The target was a nitrate reductase from Alcaligenaceae, or possibly one domain of it. The binding site lay mostly on β-strands, where hydrophobic side chains such as I20, L24, L56 and Y87 sat among polar ones such as S22, H46 and the acidic E44, E60 and E91.

Target sequence: MAGESNHGKSYQHLRVAMRIASLLVRTGNMIEAEQAVSAIPGVEIHARDEKSGTLLVTVEDGEGYAVADSLSAISLAKPVLCATLIYEHTEELPEPMGA

Starting binder sequence: SRLELYLRILKELFIITGLYRMGALNVDEVVERLKELFTEEEAERAKRIIEEKFEKYGLNDEQKTQVVGDVAIKILDESFANQ

Here is the predicted structure of the unmutated complex.
Amino acid sequence: MAGESNHGKSYQHLRVAMRIASLLVRTGNMIEAEQAVSAIPGVEIHARDEKSGTLLVTVEDGEGYAVADSLSAISLAKPVLCATLIYEHTEELPEPMGA
Amino acid sequence: SRLELYLRILKELFIITGLYRMGALNVDEVVERLKELFTEEEAERAKRIIEEKFEKYGLNDEQKTQVVGDVAIKILDESFANQ
Repeated sequence: MAGESNHGKSYQHLRVAMRIASLLVRTGNMIEAEQAVSAIPGVEIHARDEKSGTLLVTVEDGEGYAVADSLSAISLAKPVLCATLIYEHTEELPEPMGA
Repeated sequence: SRLELYLRILKELFIITGLYRMGALNVDEVVERLKELFTEEEAERAKRIIEEKFEKYGLNDEQKTQVVGDVAIKILDESFANQ
């Protein structure tokens, strides 16, 4: 009887999407902020403006982590004053994950 | 793979859009970056669409950024749909 086991796996496979977002992260301490946000899964720093205390970061889905969780972690990081979402996209994948 | 290439370019577009939003790039500089990812004709088409929308509508910075991002993704999708 494949129904129960396959139903669980089928529900997980229906989440076939990849989300990506970009943010401006404001901080009063660039060194601490870079350390804190770069430790968060799926986060990469792409630009820095020392005068304004701003980091440009991207956040993307990955194995075992999701954009929503990473965004929360960025916002809760001690050196982060605020994080402003710039642009967001969800890409629907035409096949099960990894295809 | 084709999907890996698509996602890699998509990420580059997010970086370009972010640089635009923080004032590190103007529209002409965005278009020059698009020429590194797409054909010159595709990038010039993106430029025309962006400039037309900026001219026709009174857009704030967030709305301008949305236009830049939406147009760039449209070009990406069209590029990958063509043979």

The binder, an 83-residue minibinder, met this surface with helices 1 and 4. All the structures and outcomes here were computed predictions about the interface, and none was measured. Every replacement was in the binder, and each design was compared with the working design, meaning the best one up to that point.

The first design made M22→Y in helix 1, and recognition of the target was predicted to deteriorate sharply. The methionine had lain against the target's L24, A47, T54 and L56. The tyrosine version gave no reliable bound structure, so a poor fit between a rigid, bulky ring and this mostly hydrophobic patch could only be inferred.

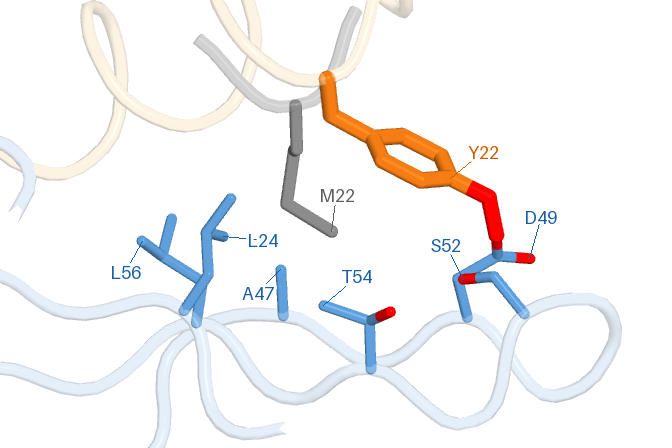
M22→Y near target L24, A47, T54 and L56, with the old side chain in gray, the new one in orange and target residues in blue. The close-ups each come from a single predicted structure, whose polar contacts are dashed; the text goes by what most predictions agree on, which may be fewer bonds.

With I15→H and T17→I, both in helix 1, predicted affinity fell below that of the working design. Histidine rested on the target's H46 as isoleucine had, while I17 pressed against target Y87, which threonine had only grazed. Binder L7 lost contact with target E91. These changes did not reveal which replacement was responsible.

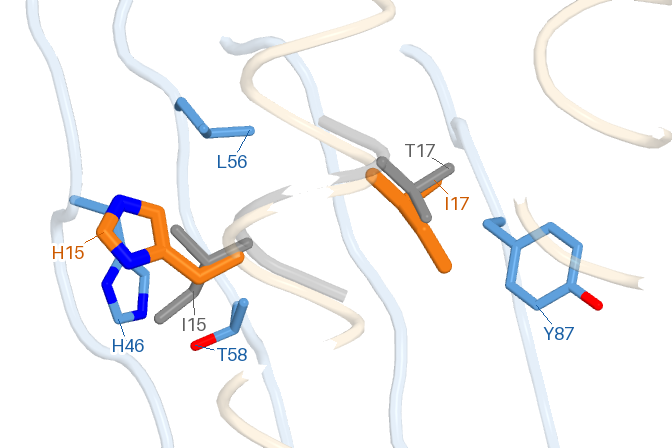
I15→H and T17→I with target H46, L56, T58 and Y87.

Combining F14→Q, L19→R and M22→I in helix 1 gave what was modelled as a far worse binder. F14 had spanned the target's I20–S22 and Y87–H89, L19 had touched target L56, and M22 had covered the neighboring patch. No trustworthy complex emerged. Polar groups at 14 and 19 plausibly suited these surfaces poorly, though no replacement was tested alone.

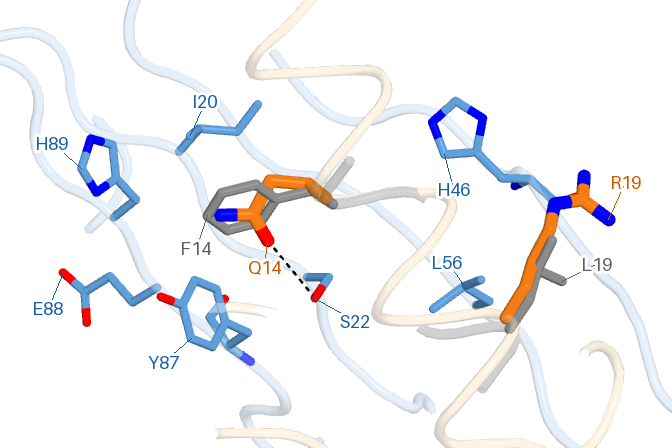
F14→Q and L19→R with target I20, S22, H46, L56 and Y87–H89.

When Y6→M and R21→L were made in helix 1, predicted recognition stayed about the same. Methionine still touched the target's E91 but lacked the tyrosine's hydrogen bond to it, and residue 21 moved from target I86 to L24. Either both changes mattered little or they offset each other, and neither was kept.

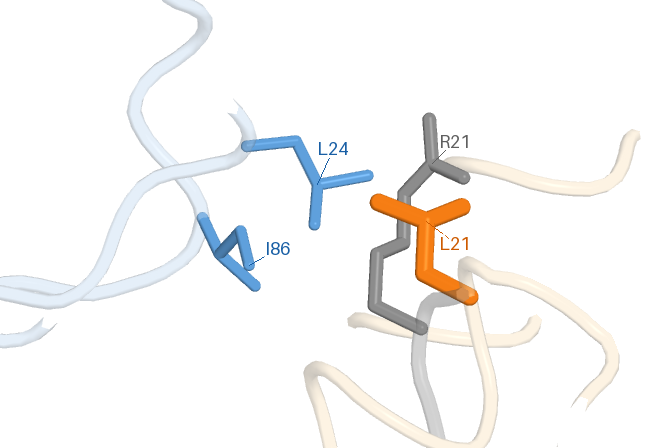
R21→L with target L24 and I86.

For Y6→R alone, predicted affinity rose greatly over the working design. Arginine kept the packing against the target's E91 and exchanged the hydrogen bond for a salt bridge. Its long, positively charged side chain could both lie along the glutamate and pair with its charge, which neither tyrosine nor methionine could do. That was the likely source of the gain, and R6 was carried forward.

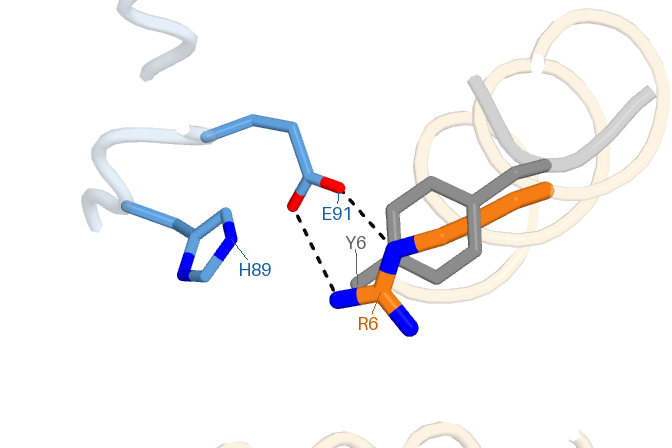
Y6→R with target H89 and E91.

F14→Y came out as a much worse binder in the prediction. Tyrosine retained the phenylalanine's contacts and added a hydrogen bond to the backbone of target H89. Elsewhere, however, binder L3 left target P94, and binder Q66 and G69 lost hydrogen bonds to target I86 and Y87, respectively. Accommodating the hydroxyl may have shifted the binder, so that a local gain cost contacts in both helices.

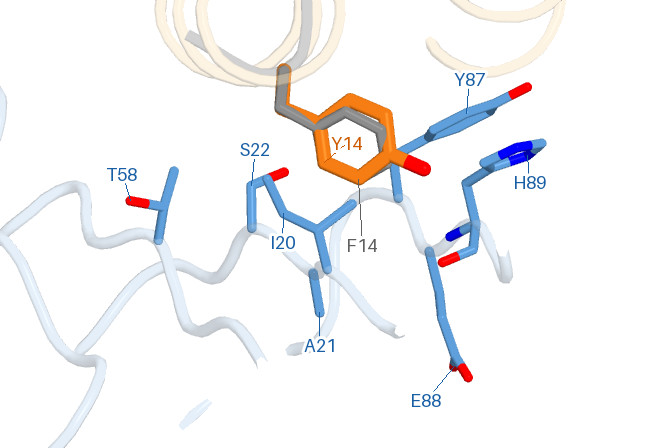
F14→Y with target I20–S22, T58 and Y87–H89.

With F14→I in helix 1 and Q63→E and V71→I in helix 4, recognition was predicted to improve. Isoleucine stayed on the target's I20, A21, S22 and Y87 but no longer reached E88 or H89. Residues 63 and 71 had no lasting contact with the target before or after. A compact side chain may have seated better against the strands, but the credit belonged to the set, and all three replacements entered the working design.

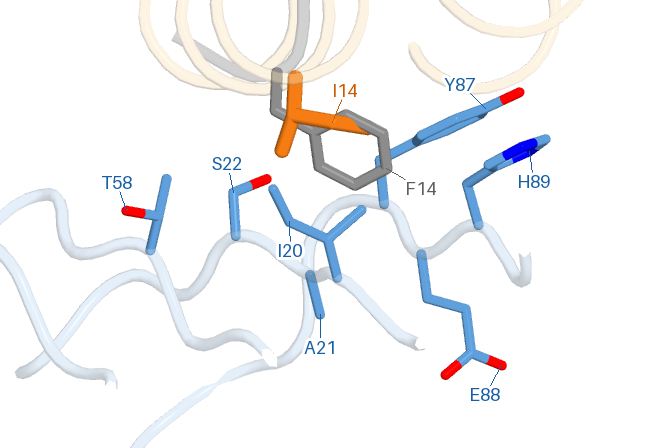
F14→I with target I20–S22, T58 and Y87–H89.

After K11→M, I15→E and L19→N in helix 1, predicted affinity dropped far below the working design. Methionine touched the target's I20 and T58 but gave up the lysine's salt bridges to E44 and E60. E15 gained a hydrogen bond to target H46, while N19 only brushed target A47 and L56, where leucine had packed on L56. Binder I14 also lost target A21. Removing a positive charge and adding a negative one near the target's glutamates was a plausible cause, as was the weaker hydrophobic contact.

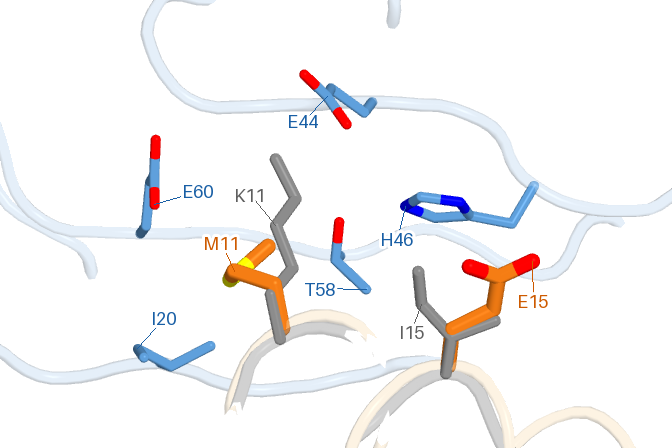
K11→M and I15→E with target I20, E44, H46, T58 and E60.

I14→V was modelled as a roughly neutral change and was not kept. The shorter valine held on to the target's I20, A21 and S22 while losing Y87. This suggested that covering the I20–S22 stretch mattered more at this position than reaching across to the other strand.

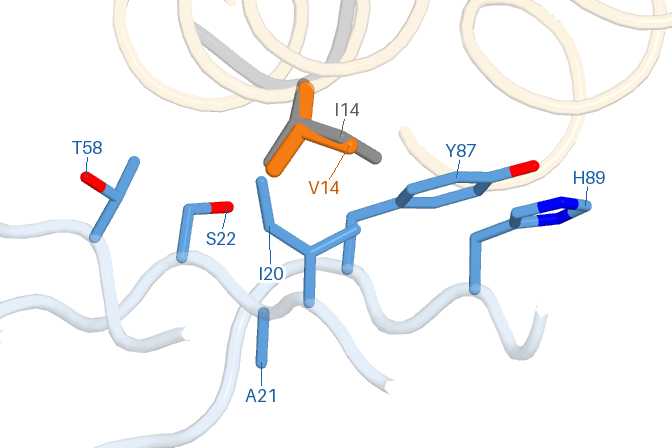
I14→V with target I20–S22, T58, Y87 and H89.

Once L5→R in helix 1 and L59→F in a loop were introduced, predicted recognition improved. Neither position made a persistent target contact with its old or new side chain. Elsewhere, binder T17 gained a hydrogen bond to target S22, and binder M22 lost contact with target A47. Any benefit was presumably indirect, perhaps through helix positioning or overall charge, and the contacts did not settle it. Both replacements were carried forward.

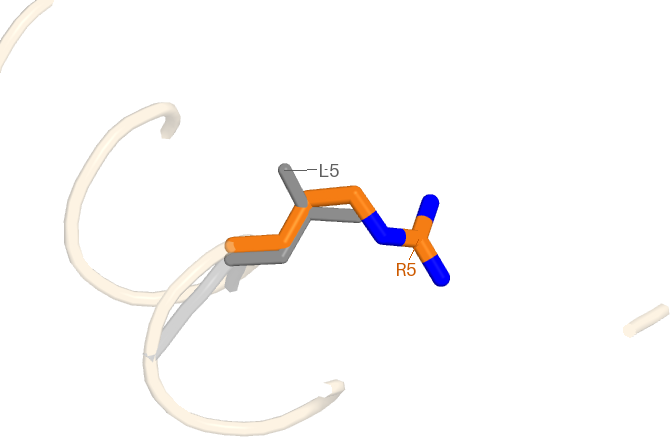
L5→R, with no target residue close enough to be drawn.

With T17→V in helix 1 and Q66→W and G69→E in helix 4, computed affinity was greatly diminished. Valine lost the threonine's hydrogen bond to target S22 and its contact with Y87. Tryptophan lost the glutamine's hydrogen bond to the target's I86 backbone, along with its packing on Y87. E69 touched Y87, but without the backbone hydrogen bond that glycine had made.

Helix 1 contacts changed too: binder I14 and M22 gained target T58 and A47, while binder L7 lost L93 and binder L10 lost I20 and E91. Dismantling the hydrogen bonds around target Y87 seemed the likeliest explanation, although the replacements could not be separated.

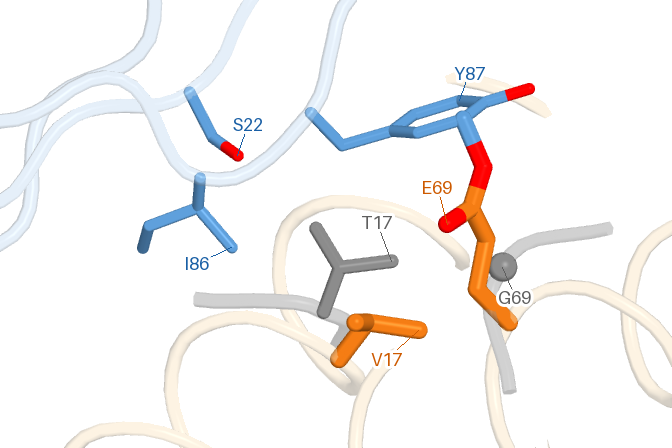
T17→V and G69→E with target S22, I86 and Y87.

The helix 1 replacements L3→I, L7→M and I15→V gave a binder predicted to be about as good as the working design. I3 still touched target P94, V15 still touched target H46, and M7 kept target E91 while losing L93. These spots appeared to accept similar nonpolar side chains, and the working design stayed as it was.

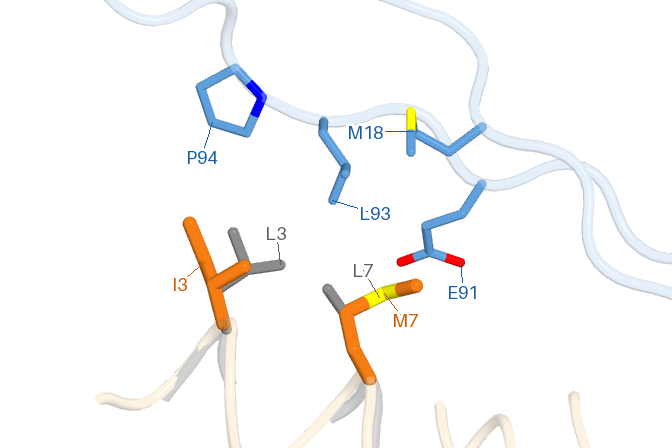
L7→M and L3→I with target M18, E91, L93 and P94.

With L7→I alone, recognition was predicted to continue essentially unaltered. Leucine had leaned on the target's E91 and L93, whereas isoleucine met target M18. Having alternative partners nearby may have made this position forgiving. The replacement was not adopted.

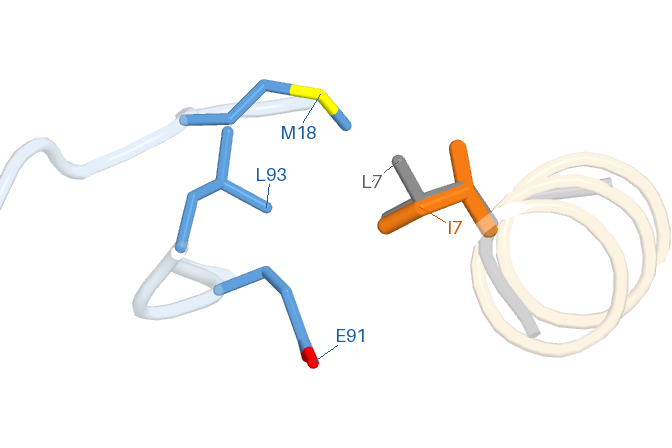
L7→I with target M18, E91 and L93.

For R6→T and I15→E in helix 1 together with D70→E in helix 4, predicted affinity fell steeply. No dependable bound arrangement was found, leaving only the old contacts to reason from. Threonine could not supply the salt bridge to target E91, glutamate put a charge where isoleucine had packed on target H46, and lengthening D70 may have upset its hydrogen bonding to target Y87. Any of these could have contributed.

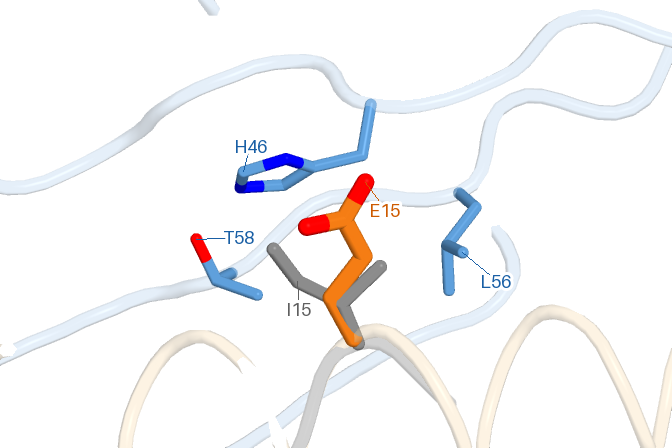
I15→E with target H46, L56 and T58.

M22→L looked neutral in the prediction and was not kept. Methionine had been touching the target's L24 and L56, and leucine touched L24 and T54. Set beside the tyrosine result, this suggested that the patch accepted a medium-sized aliphatic side chain more readily than a large aromatic one.

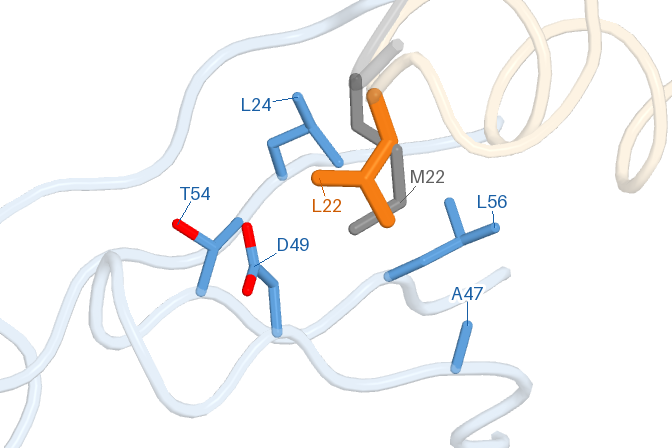
M22→L with target L24, A47, D49, T54 and L56.

When L19→F and R21→E were made in helix 1, predicted recognition hardly moved. Phenylalanine kept the contact with target L56 and extended to A47, while glutamate lay against target I86 as arginine had. Position 19 seemed to have room for a ring, and the charge at 21 seemed unimportant, fitting a contact made by packing. Neither replacement was carried forward.

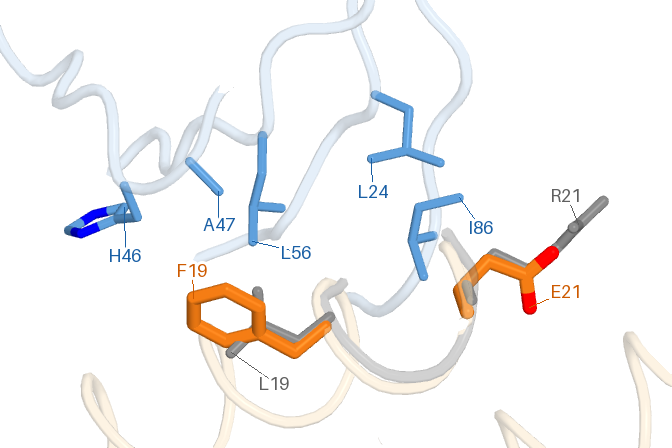
L19→F and R21→E with target L24, H46, A47, L56 and I86.

With L7→H in helix 1 and I73→V in helix 4, predicted affinity stayed about level with the working design. Histidine traded the leucine's contacts with target E91 and L93 for a hydrogen bond to target E60. Valine only skimmed target Y87 and H89, on which isoleucine had packed, and binder L3 lost target P94. The new bond may have offset the lost packing, but the pair was not kept.

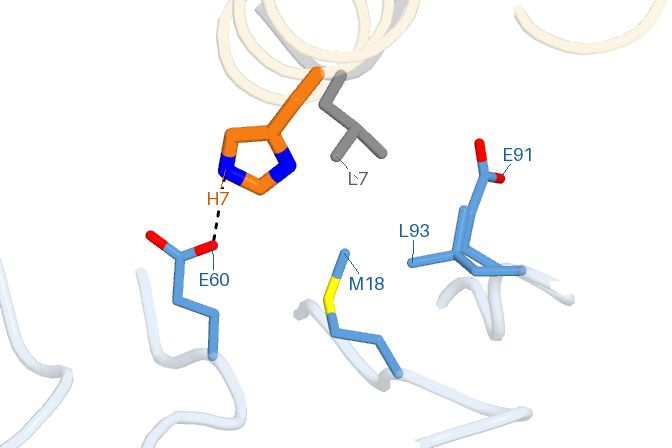
L7→H with target M18, E60, E91 and L93.

The best design overall carried L5→R, Y6→R, F14→I, L59→F, Q63→E and V71→I. It was predicted to bind far better than the starting binder, and its interface was modelled with confidence.

Final binder sequence: SRLERRLRILKELIIITGLYRMGALNVDEVVERLKELFTEEEAERAKRIIEEKFEKYGFNDEEKTQVVGDIAIKILDESFANQ

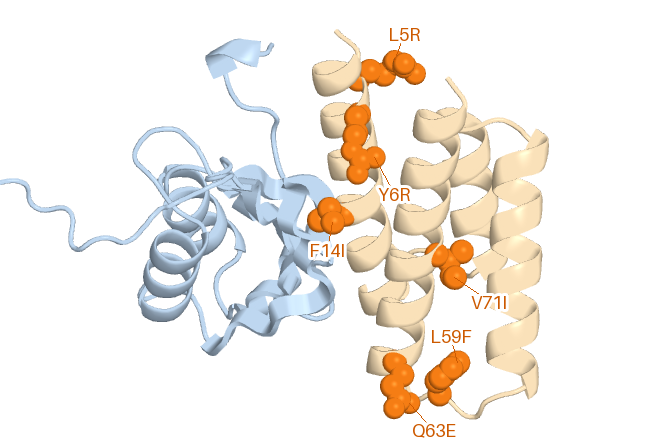
The whole final complex, with the target in pale blue, the binder in pale orange and the side chains that differ from the start as orange spheres.

For this target, the predictions favored positive binder charges facing its glutamates: R6 against E91, the clearest single gain, and K11 against E44 and E60. Between and beyond these, they favored a hydrophobic face on helix 1. That meant L10 and isoleucine or valine at 14 over target I20, isoleucine or valine at 15 on target H46, leucine or phenylalanine at 19 on target L56, and methionine or leucine at 22 on target L24.

They also favored keeping the hydrogen bonds from binder T17 to target S22, from Q66 to the target's I86 backbone, and from G69 and D70 to target Y87, although these residues were only changed in groups. Binder positions 3, 7, 21 and 73 appeared more tolerant. The clearest things to avoid were tyrosine at 14 or 22. With less certainty, the predictions also disfavored losing the charge at 11, placing glutamate or histidine at 15, and putting polar side chains at 14 or 19.